Binder variants against an archaeal SRPBCC family protein

Target, an SRPBCC family protein from Archaea: MRGWPFYAENSVVIDAPKSEVWKSISSPGNLNDSHPFCQKNTVQNWPGEKSVDTLEYLNGFVVVRKFQTWDEGEGYSLMIGRDGGRQSFVEWSILEISESRSTLKIRVYPHLLSDWNRITASLAYLFYIRPKLKRYLFSVTRGFKWQIKNKKKIPRNHFGKHPWFS

Starting minibinder: DDGLSPNQKDRIKILFDLMLMDVNHALEDKDLSKEKRRILKSHRSFLRRNYGNSKVPGKAFILHMLIMFYVYSN

Co-folded model of the target and the binder:
Amino acid sequence: MRGWPFYAENSVVIDAPKSEVWKSISSPGNLNDSHPFCQKNTVQNWPGEKSVDTLEYLNGFVVVRKFQTWDEGEGYSLMIGRDGGRQSFVEWSILEISESRSTLKIRVYPHLLSDWNRITASLAYLFYIRPKLKRYLFSVTRGFKWQIKNKKKIPRNHFGKHPWFS
Amino acid sequence: DDGLSPNQKDRIKILFDLMLMDVNHALEDKDLSKEKRRILKSHRSFLRRNYGNSKVPGKAFILHMLIMFYVYSN
Repeated sequence: MRGWPFYAENSVVIDAPKSEVWKSISSPGNLNDSHPFCQKNTVQNWPGEKSVDTLEYLNGFVVVRKFQTWDEGEGYSLMIGRDGGRQSFVEWSILEISESRSTLKIRVYPHLLSDWNRITASLAYLFYIRPKLKRYLFSVTRGFKWQIKNKKKIPRNHFGKHPWFS
Repeated sequence: DDGLSPNQKDRIKILFDLMLMDVNHALEDKDLSKEKRRILKSHRSFLRRNYGNSKVPGKAFILHMLIMFYVYSN
């Protein structure tokens, strides 16, 4: 999955130690407090590489996250998609800047375009899929930054609505 | 059987789902002109009629990008 050539990513600098960012992304049900497009995040199994949770978006779209790797303190990877449907690979990582500052990065590898000719697939990715996913990841990463700073549940759509998730 | 794997068919349906989400989101704008609303509803009907159709996903996508560009332009 990681060899697939198309991905979207975003990152944010958080004024917090790596361990605090890890505590935030590794807590069960963390999307309820930090994800601005989350209607409901329900845990089926947690923590670790066998973790499973469900995310319902504000528009009612429901996906399941099935974790693949779990690197304590560092990050994790997972497959996300509709139950029984096509899954996308996602990587979450925390990079230490200093004792008091960290970068949270999220990368998504969508599996949308393999059946198209190369030129059409590249145009759809470049002008449609990647910009939409990058905007989504902007909101998600900043949701964690906001929640860590404010110690409150992030308001829904705090950074604006998204056509695919709100 | 059209010769496509289950994964290939699912990816086509996902693309149509995304395009339909875009159109439905745009139709929520209360200030949308009658012309833009009519074009969006017509496009939505086209996407629904061709949902998952493996012969038209590139054409549907190009049309989608043109329509959405027009709708969001002033």

Every structure and every effect on binding described here is computed, not measured.

1. Problem: In binder helix 1, Asp22 hydrogen-bonds to the target's Tyr128 and Trp164 and forms a salt bridge with its Lys132. In helix 3, binder Phe61 rests on target Ala124 and Tyr128. What would you expect p.Asp22Glu with p.Phe61Tyr to do to binding? Solution: Probably weaken it greatly, so the starting design remains the incumbent. No reliable bound arrangement emerges. The longer acid or the added hydroxyl may fit poorly around Tyr128.

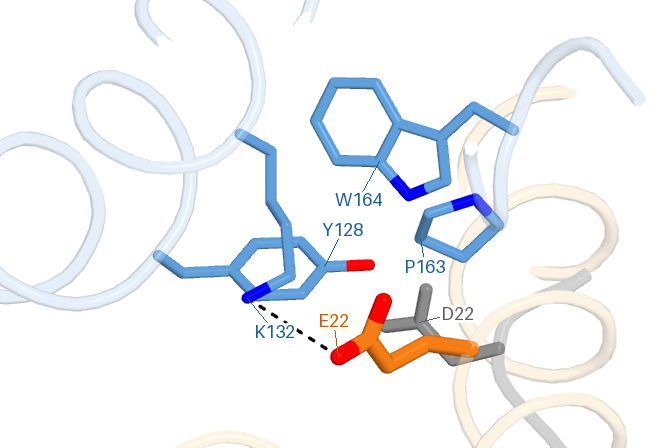
The p.Asp22Glu site, with the old side chain gray, the new one orange, and target Tyr128, Lys132, Pro163 and Trp164 blue. These views use one predicted model apiece and draw its polar contacts as dashes; the discussion ignores those that don't recur across predictions.

2. Problem: Binder Met21, beside Asp22, lies against the target's Phe61 and Trp164. Is p.Met21Leu with p.Asp22Asn likely to make the binder stickier? Solution: No, it is predicted to be far less sticky. The variant cannot be placed with confidence. Losing the charge facing target Lys132 is a plausible cause, though neither change is isolated.

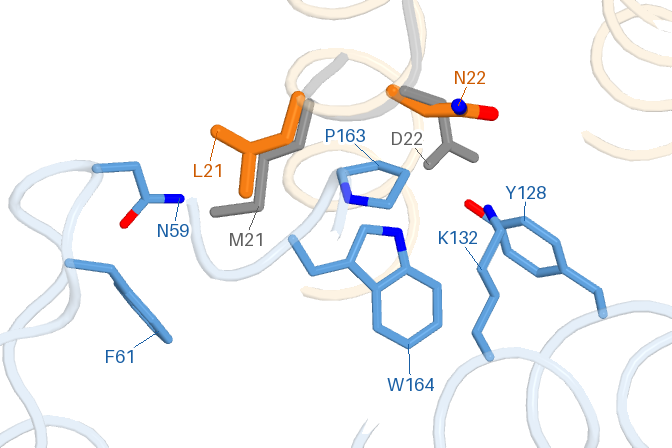
Changes p.Asp22Asn and p.Met21Leu, overlaid near target Phe61, Tyr128, Lys132 and Trp164.

3. Problem: Binder Asp10 in helix 1 grazes target Arg86, and binder Pro57 in helix 3 contacts target Trp116. Weaker or stronger: the binder with p.Asp10Glu and p.Pro57Phe? Solution: Stronger, by prediction, and this becomes the incumbent. Both positions keep their partners, while binder Gln8 gains a hydrogen bond to target Asp115 and binder Arg11 loses its salt bridge there. An aromatic ring may suit Trp116 better than proline does, but either change could contribute.

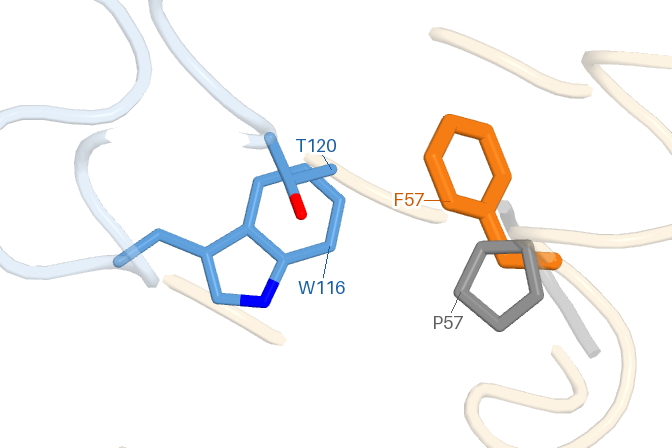
Change p.Pro57Phe, overlaid beside target Trp116 and Thr120.

4. Problem: Binder Asp22 still engages target Tyr128, Lys132 and Trp164. What's the verdict on p.Asp22Thr alone? Solution: Unfavourable, with much weaker predicted binding and no trustworthy complex. This single change shows that the position matters. Neutral, branched threonine presumably cannot replace a carboxylate serving several partners.

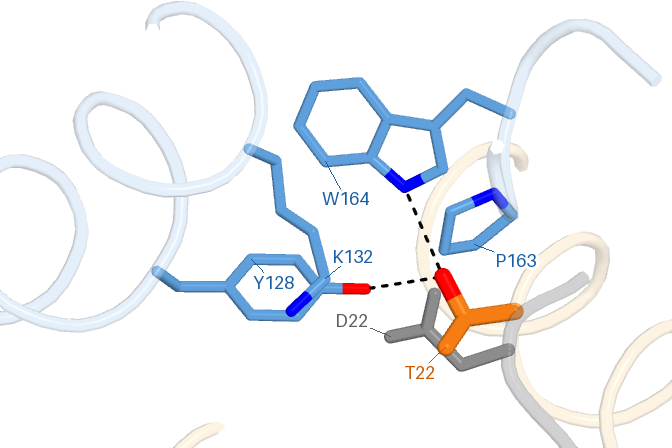
Change p.Asp22Thr among target Tyr128, Lys132, Pro163 and Trp164.

5. Problem: In binder helix 1, Met21 covers target Trp164, and His25 leans on target Lys161 and Pro163. With p.Met21Gln and p.His25Glu, is binding tightened or loosened? Solution: Greatly loosened, by the look of the prediction. The variant's placement is uncertain, but these more polar side chains may cover the proline and tryptophan rings poorly.

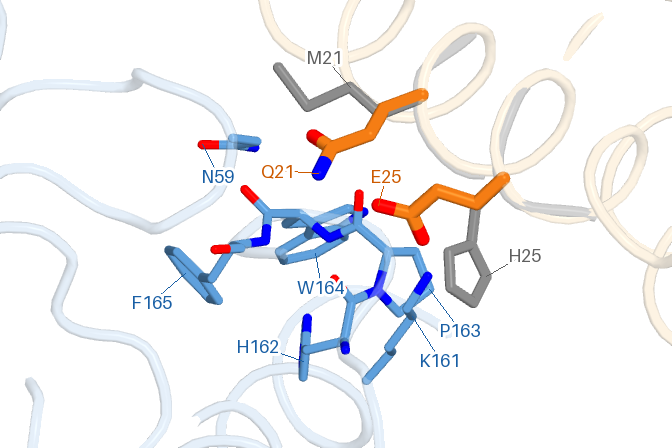
Changes p.His25Glu and p.Met21Gln, overlaid near target Lys161, Pro163 and Trp164.

6. Problem: In binder helix 3, Phe57 meets target Trp116, and Met65 meets target Tyr128. Should a binder with p.Phe57Trp and p.Met65Phe be prioritized? Solution: No, predicted binding falls sharply. Trp57 contacts target Thr120 instead of Trp116, and Phe65 only brushes target Phe127. The larger rings may not fit where their predecessors sit, and contacts gained in helix 1 apparently do not compensate.

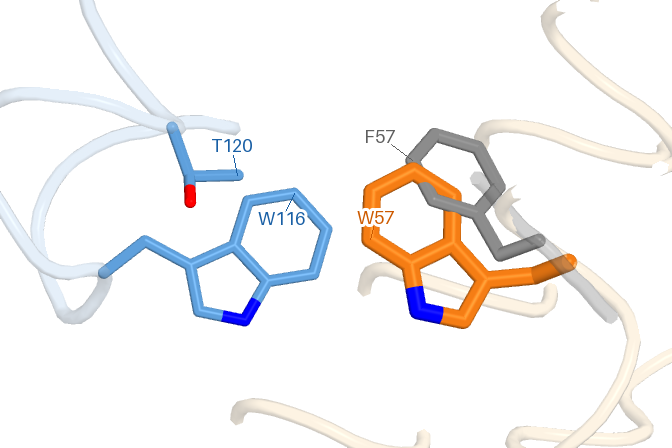
Change p.Phe57Trp beside target Trp116 and Thr120.

7. Problem: Binder Arg11 in helix 1 lies along target Leu112, Leu113 and Ser114, hydrogen-bonding to the last, close to the like charge of target Arg86. Binder Met21 touches target Trp164. What should p.Arg11Leu with p.Met21Leu do to binding? Solution: Probably nothing, the model suggests, and the incumbent stays. Leu11 keeps only Leu112, while Leu21 touches target Phe61 and Trp164. Relief from repulsion may offset the lost contacts. The apparent tolerance of Leu21 also points toward Asn22 as the trouble in variant 2.

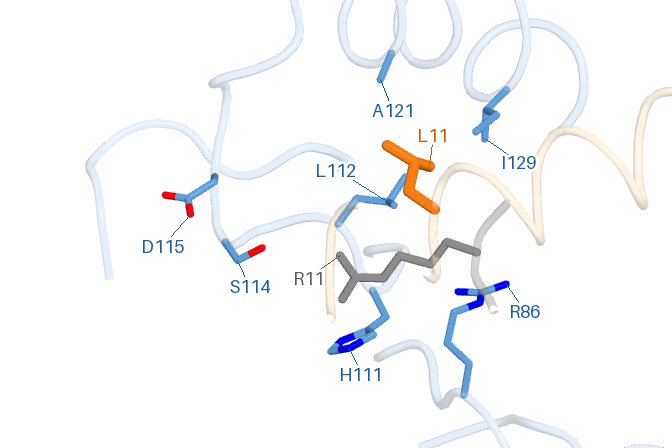
Change p.Arg11Leu near target Arg86, Leu112, Ser114 and Asp115.

8. Problem: Binder Met19 in helix 1 hydrogen-bonds through its backbone to target Tyr128. Is p.Met19Gln likely to make the binder stickier? Solution: No, predicted binding is about unchanged, and the change is not kept. Gln19 only skims Tyr128, and the side chain here probably contributes little.

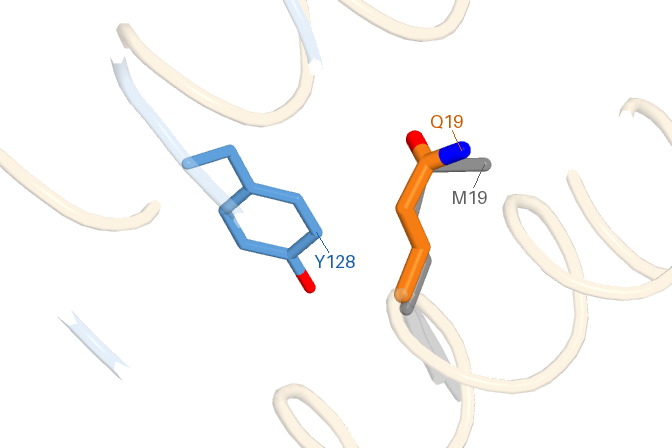
Change p.Met19Gln beside target Tyr128.

9. Problem: Binder Leu15 in helix 1 and Phe57 in helix 3 both rest on target Trp116. Weaker or stronger: the binder with p.Leu15Val and p.Phe57Tyr? Solution: Weaker, as modelled. Tyr57 keeps Trp116, but Val15 loses it and scarcely reaches target Tyr128. Valine may be too short, although the tyrosine hydroxyl could also carry a cost.

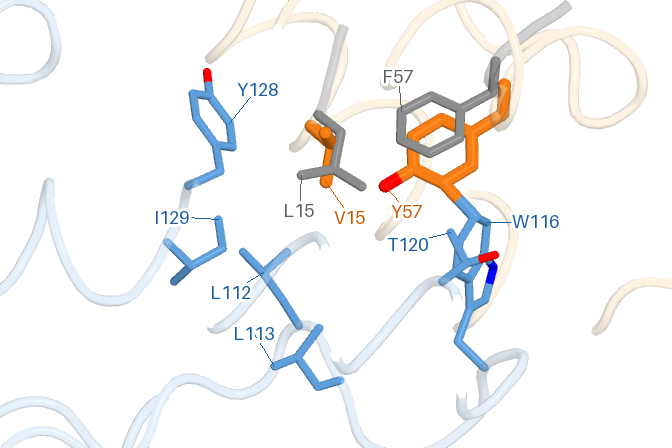
Changes p.Leu15Val and p.Phe57Tyr among target Leu112, Trp116 and Tyr128.

10. Problem: Binder Gln8, early in helix 1, hydrogen-bonds to the backbone of target Asp115 and touches target Trp116. What's the verdict on p.Gln8Trp? Solution: Unfavourable, with far weaker computed binding. Trp8 lies against target Trp116 and Arg118, without the hydrogen bond. The bulky, rigid ring may sit awkwardly against this loop.

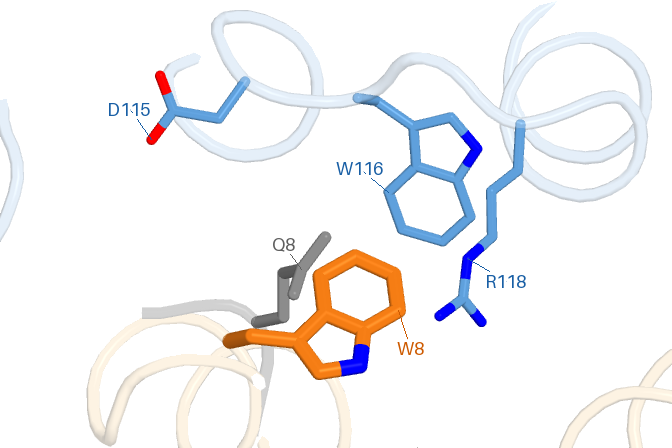
Change p.Gln8Trp near target Asp115, Trp116 and Arg118.

11. Problem: Binder Arg11 sits by target Arg86 and Ser114, while binder Asp22 links target Tyr128, Lys132 and Trp164. With p.Arg11Lys and p.Asp22Glu, is binding tightened or loosened? Solution: Loosened greatly in the model, although both charges are preserved. Lys11 contacts target Leu112 and Trp116 but drops the bond to Ser114. Glu22 keeps Tyr128 and Lys132 but loses its bond to Trp164. Together with variant 1, this suggests that the acid's length matters, though neither variant isolates it.

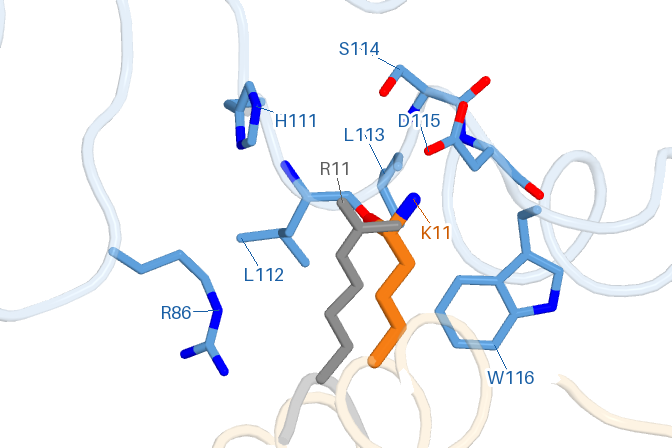
Change p.Arg11Lys near target Arg86, Leu112, Ser114 and Trp116.

12. Problem: Binder Arg11 hydrogen-bonds to target Ser114 and presses against target Arg86. Should p.Arg11Gln be prioritized? Solution: Yes, predicted binding rises, making this the incumbent. Gln11 hydrogen-bonds to the target's Trp116 and Leu113 backbone, while binder Leu15 loses contact with Trp116. A neutral amide plausibly removes the repulsion while still satisfying the loop's polar groups.

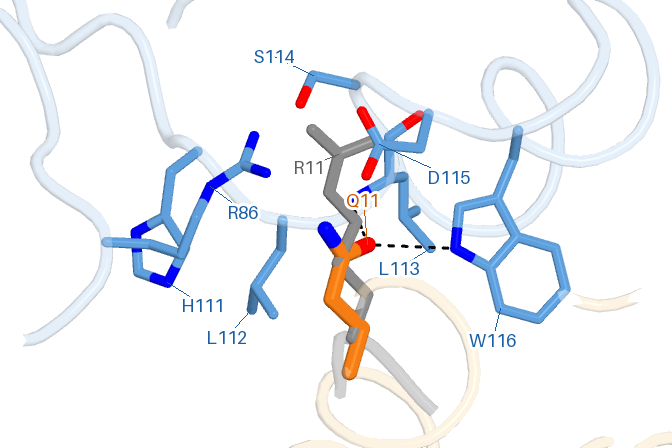
Change p.Arg11Gln near target Arg86, Leu112, Leu113 and Trp116.

13. Problem: Binder Leu15 now rests on target Leu112. What would you expect p.Leu15Met to do to binding, if anything? Solution: Essentially nothing is predicted, so leucine stays. Met15 reaches target Leu112, Leu113, Tyr128 and Ile129. The contacts do not explain why this broader packing brings no benefit.

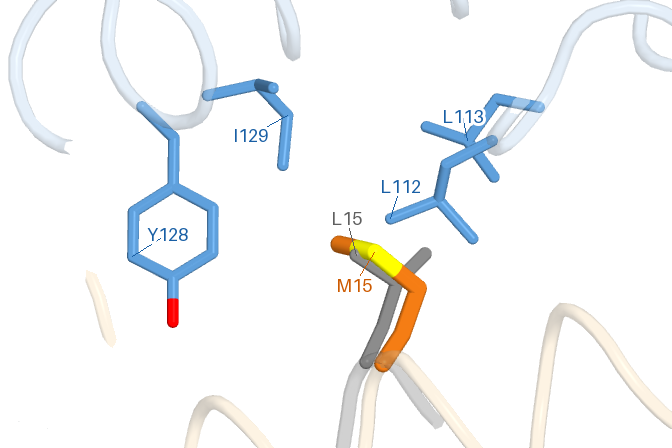
Change p.Leu15Met among target Leu112, Leu113, Tyr128 and Ile129.

14. Problem: Binder Ile12 in helix 1 touches target Trp116, and binder Asp22 holds target Tyr128, Lys132 and Trp164. Is p.Ile12Phe with p.Asp22Val likely to make the binder stickier? Solution: No, it is expected to be far less sticky, and no dependable complex appears. Valine cannot make aspartate's polar bonds, which could explain the result whatever Phe12 does.

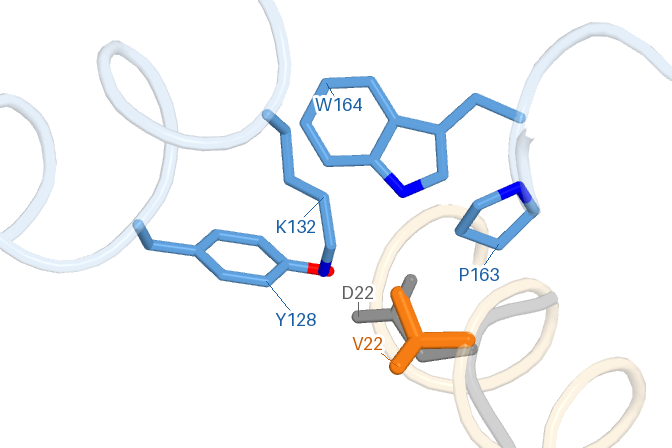
Change p.Asp22Val, overlaid near target Tyr128, Lys132 and Trp164.

15. Problem: Binder Leu15 contacts target Leu112, and binder Asp22 pairs with target Lys132. Weaker or stronger: the binder with p.Leu15Ser and p.Asp22Asn? Solution: Much weaker, by computation, with the binder's position unresolved. Serine gives up hydrophobic bulk and asparagine gives up charge, and either loss could be responsible.

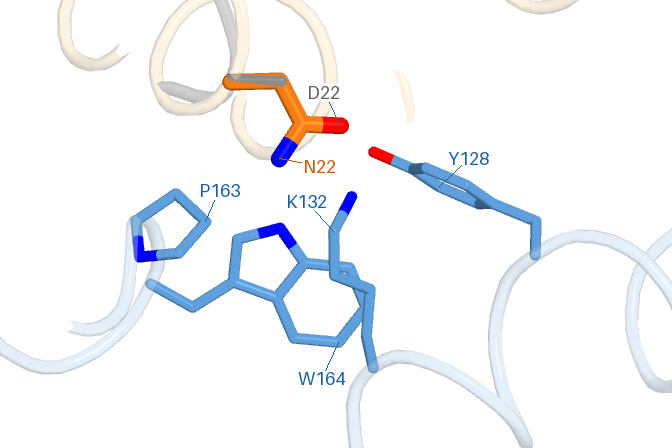
Change p.Asp22Asn, overlaid near target Tyr128, Lys132 and Trp164.

16. Problem: At opposite ends of binder helix 1, Gln8 bonds to the backbone of target Asp115, and Glu28 forms a salt bridge with target Lys161. What's the verdict on p.Gln8Arg with p.Glu28Trp? Solution: Neutral. Predicted binding is about unchanged, and the incumbent stays. Arg8 touches target Trp116, while Trp28 finds no consistent partner. Both polar links seem dispensable, so variant 10 may reflect tryptophan's shape more than a missing bond.

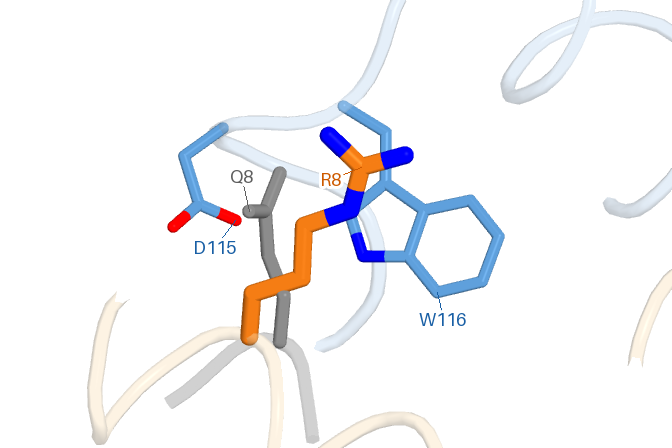
Change p.Gln8Arg beside target Asp115 and Trp116.

17. Problem: Binder Gln11 hydrogen-bonds to target Leu113 and Trp116, and binder Met65 lies on target Phe127 and Tyr128. With p.Gln11Asp and p.Met65Leu, is binding tightened or loosened? Solution: Tightened, by the look of the model, and both changes are kept. Asp11 retains the hydrogen bonds and forms a salt bridge with target Arg86, as binder Glu10 now does too. Leu65 keeps only Tyr128. Charge pairing is the likely reason, though leucine's share cannot be separated.

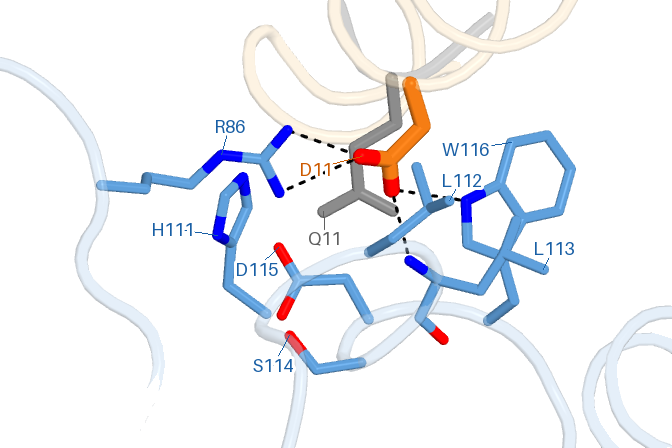
Change p.Gln11Asp near target Arg86, Leu112, Leu113 and Trp116.

The best design carries p.Asp10Glu, p.Arg11Asp, p.Pro57Phe and p.Met65Leu, and is predicted to bind far better than the start, with a confidently modelled interface.

Final sequence: DDGLSPNQKEDIKILFDLMLMDVNHALEDKDLSKEKRRILKSHRSFLRRNYGNSKVFGKAFILHLLIMFYVYSN

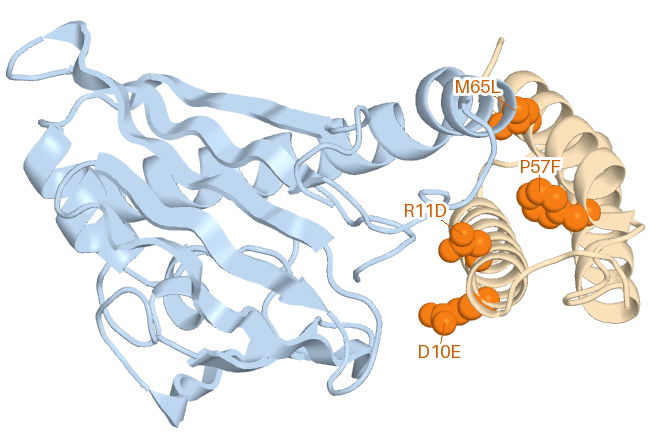
The whole final complex, with the target pale blue, the binder pale orange and side chains that differ from the start as orange spheres.

The predictions favour a binder anchored by Asp22, whose short acidic side chain meets target Tyr128, Lys132 and Trp164. Every variant replacing it fares far worse, even with glutamate. At binder position 11, they favour an amide or acid that hydrogen-bonds to target Leu113 and Trp116, and the best design places acids at both 10 and 11, opposite target Arg86.

Around these polar contacts, the favoured binder packs with moderately sized side chains: leucine or methionine at 15 and probably at 21, Phe57 near target Trp116, His25 on target Pro163, and Phe61 and Leu65 on target Tyr128. Most of these preferences rest on paired changes and are less certain. The predictions argue against a positive charge at 11 and tryptophan at 8 and, more tentatively, against short side chains at 15, added polarity at 21 and 25, and larger rings at 57 and 65.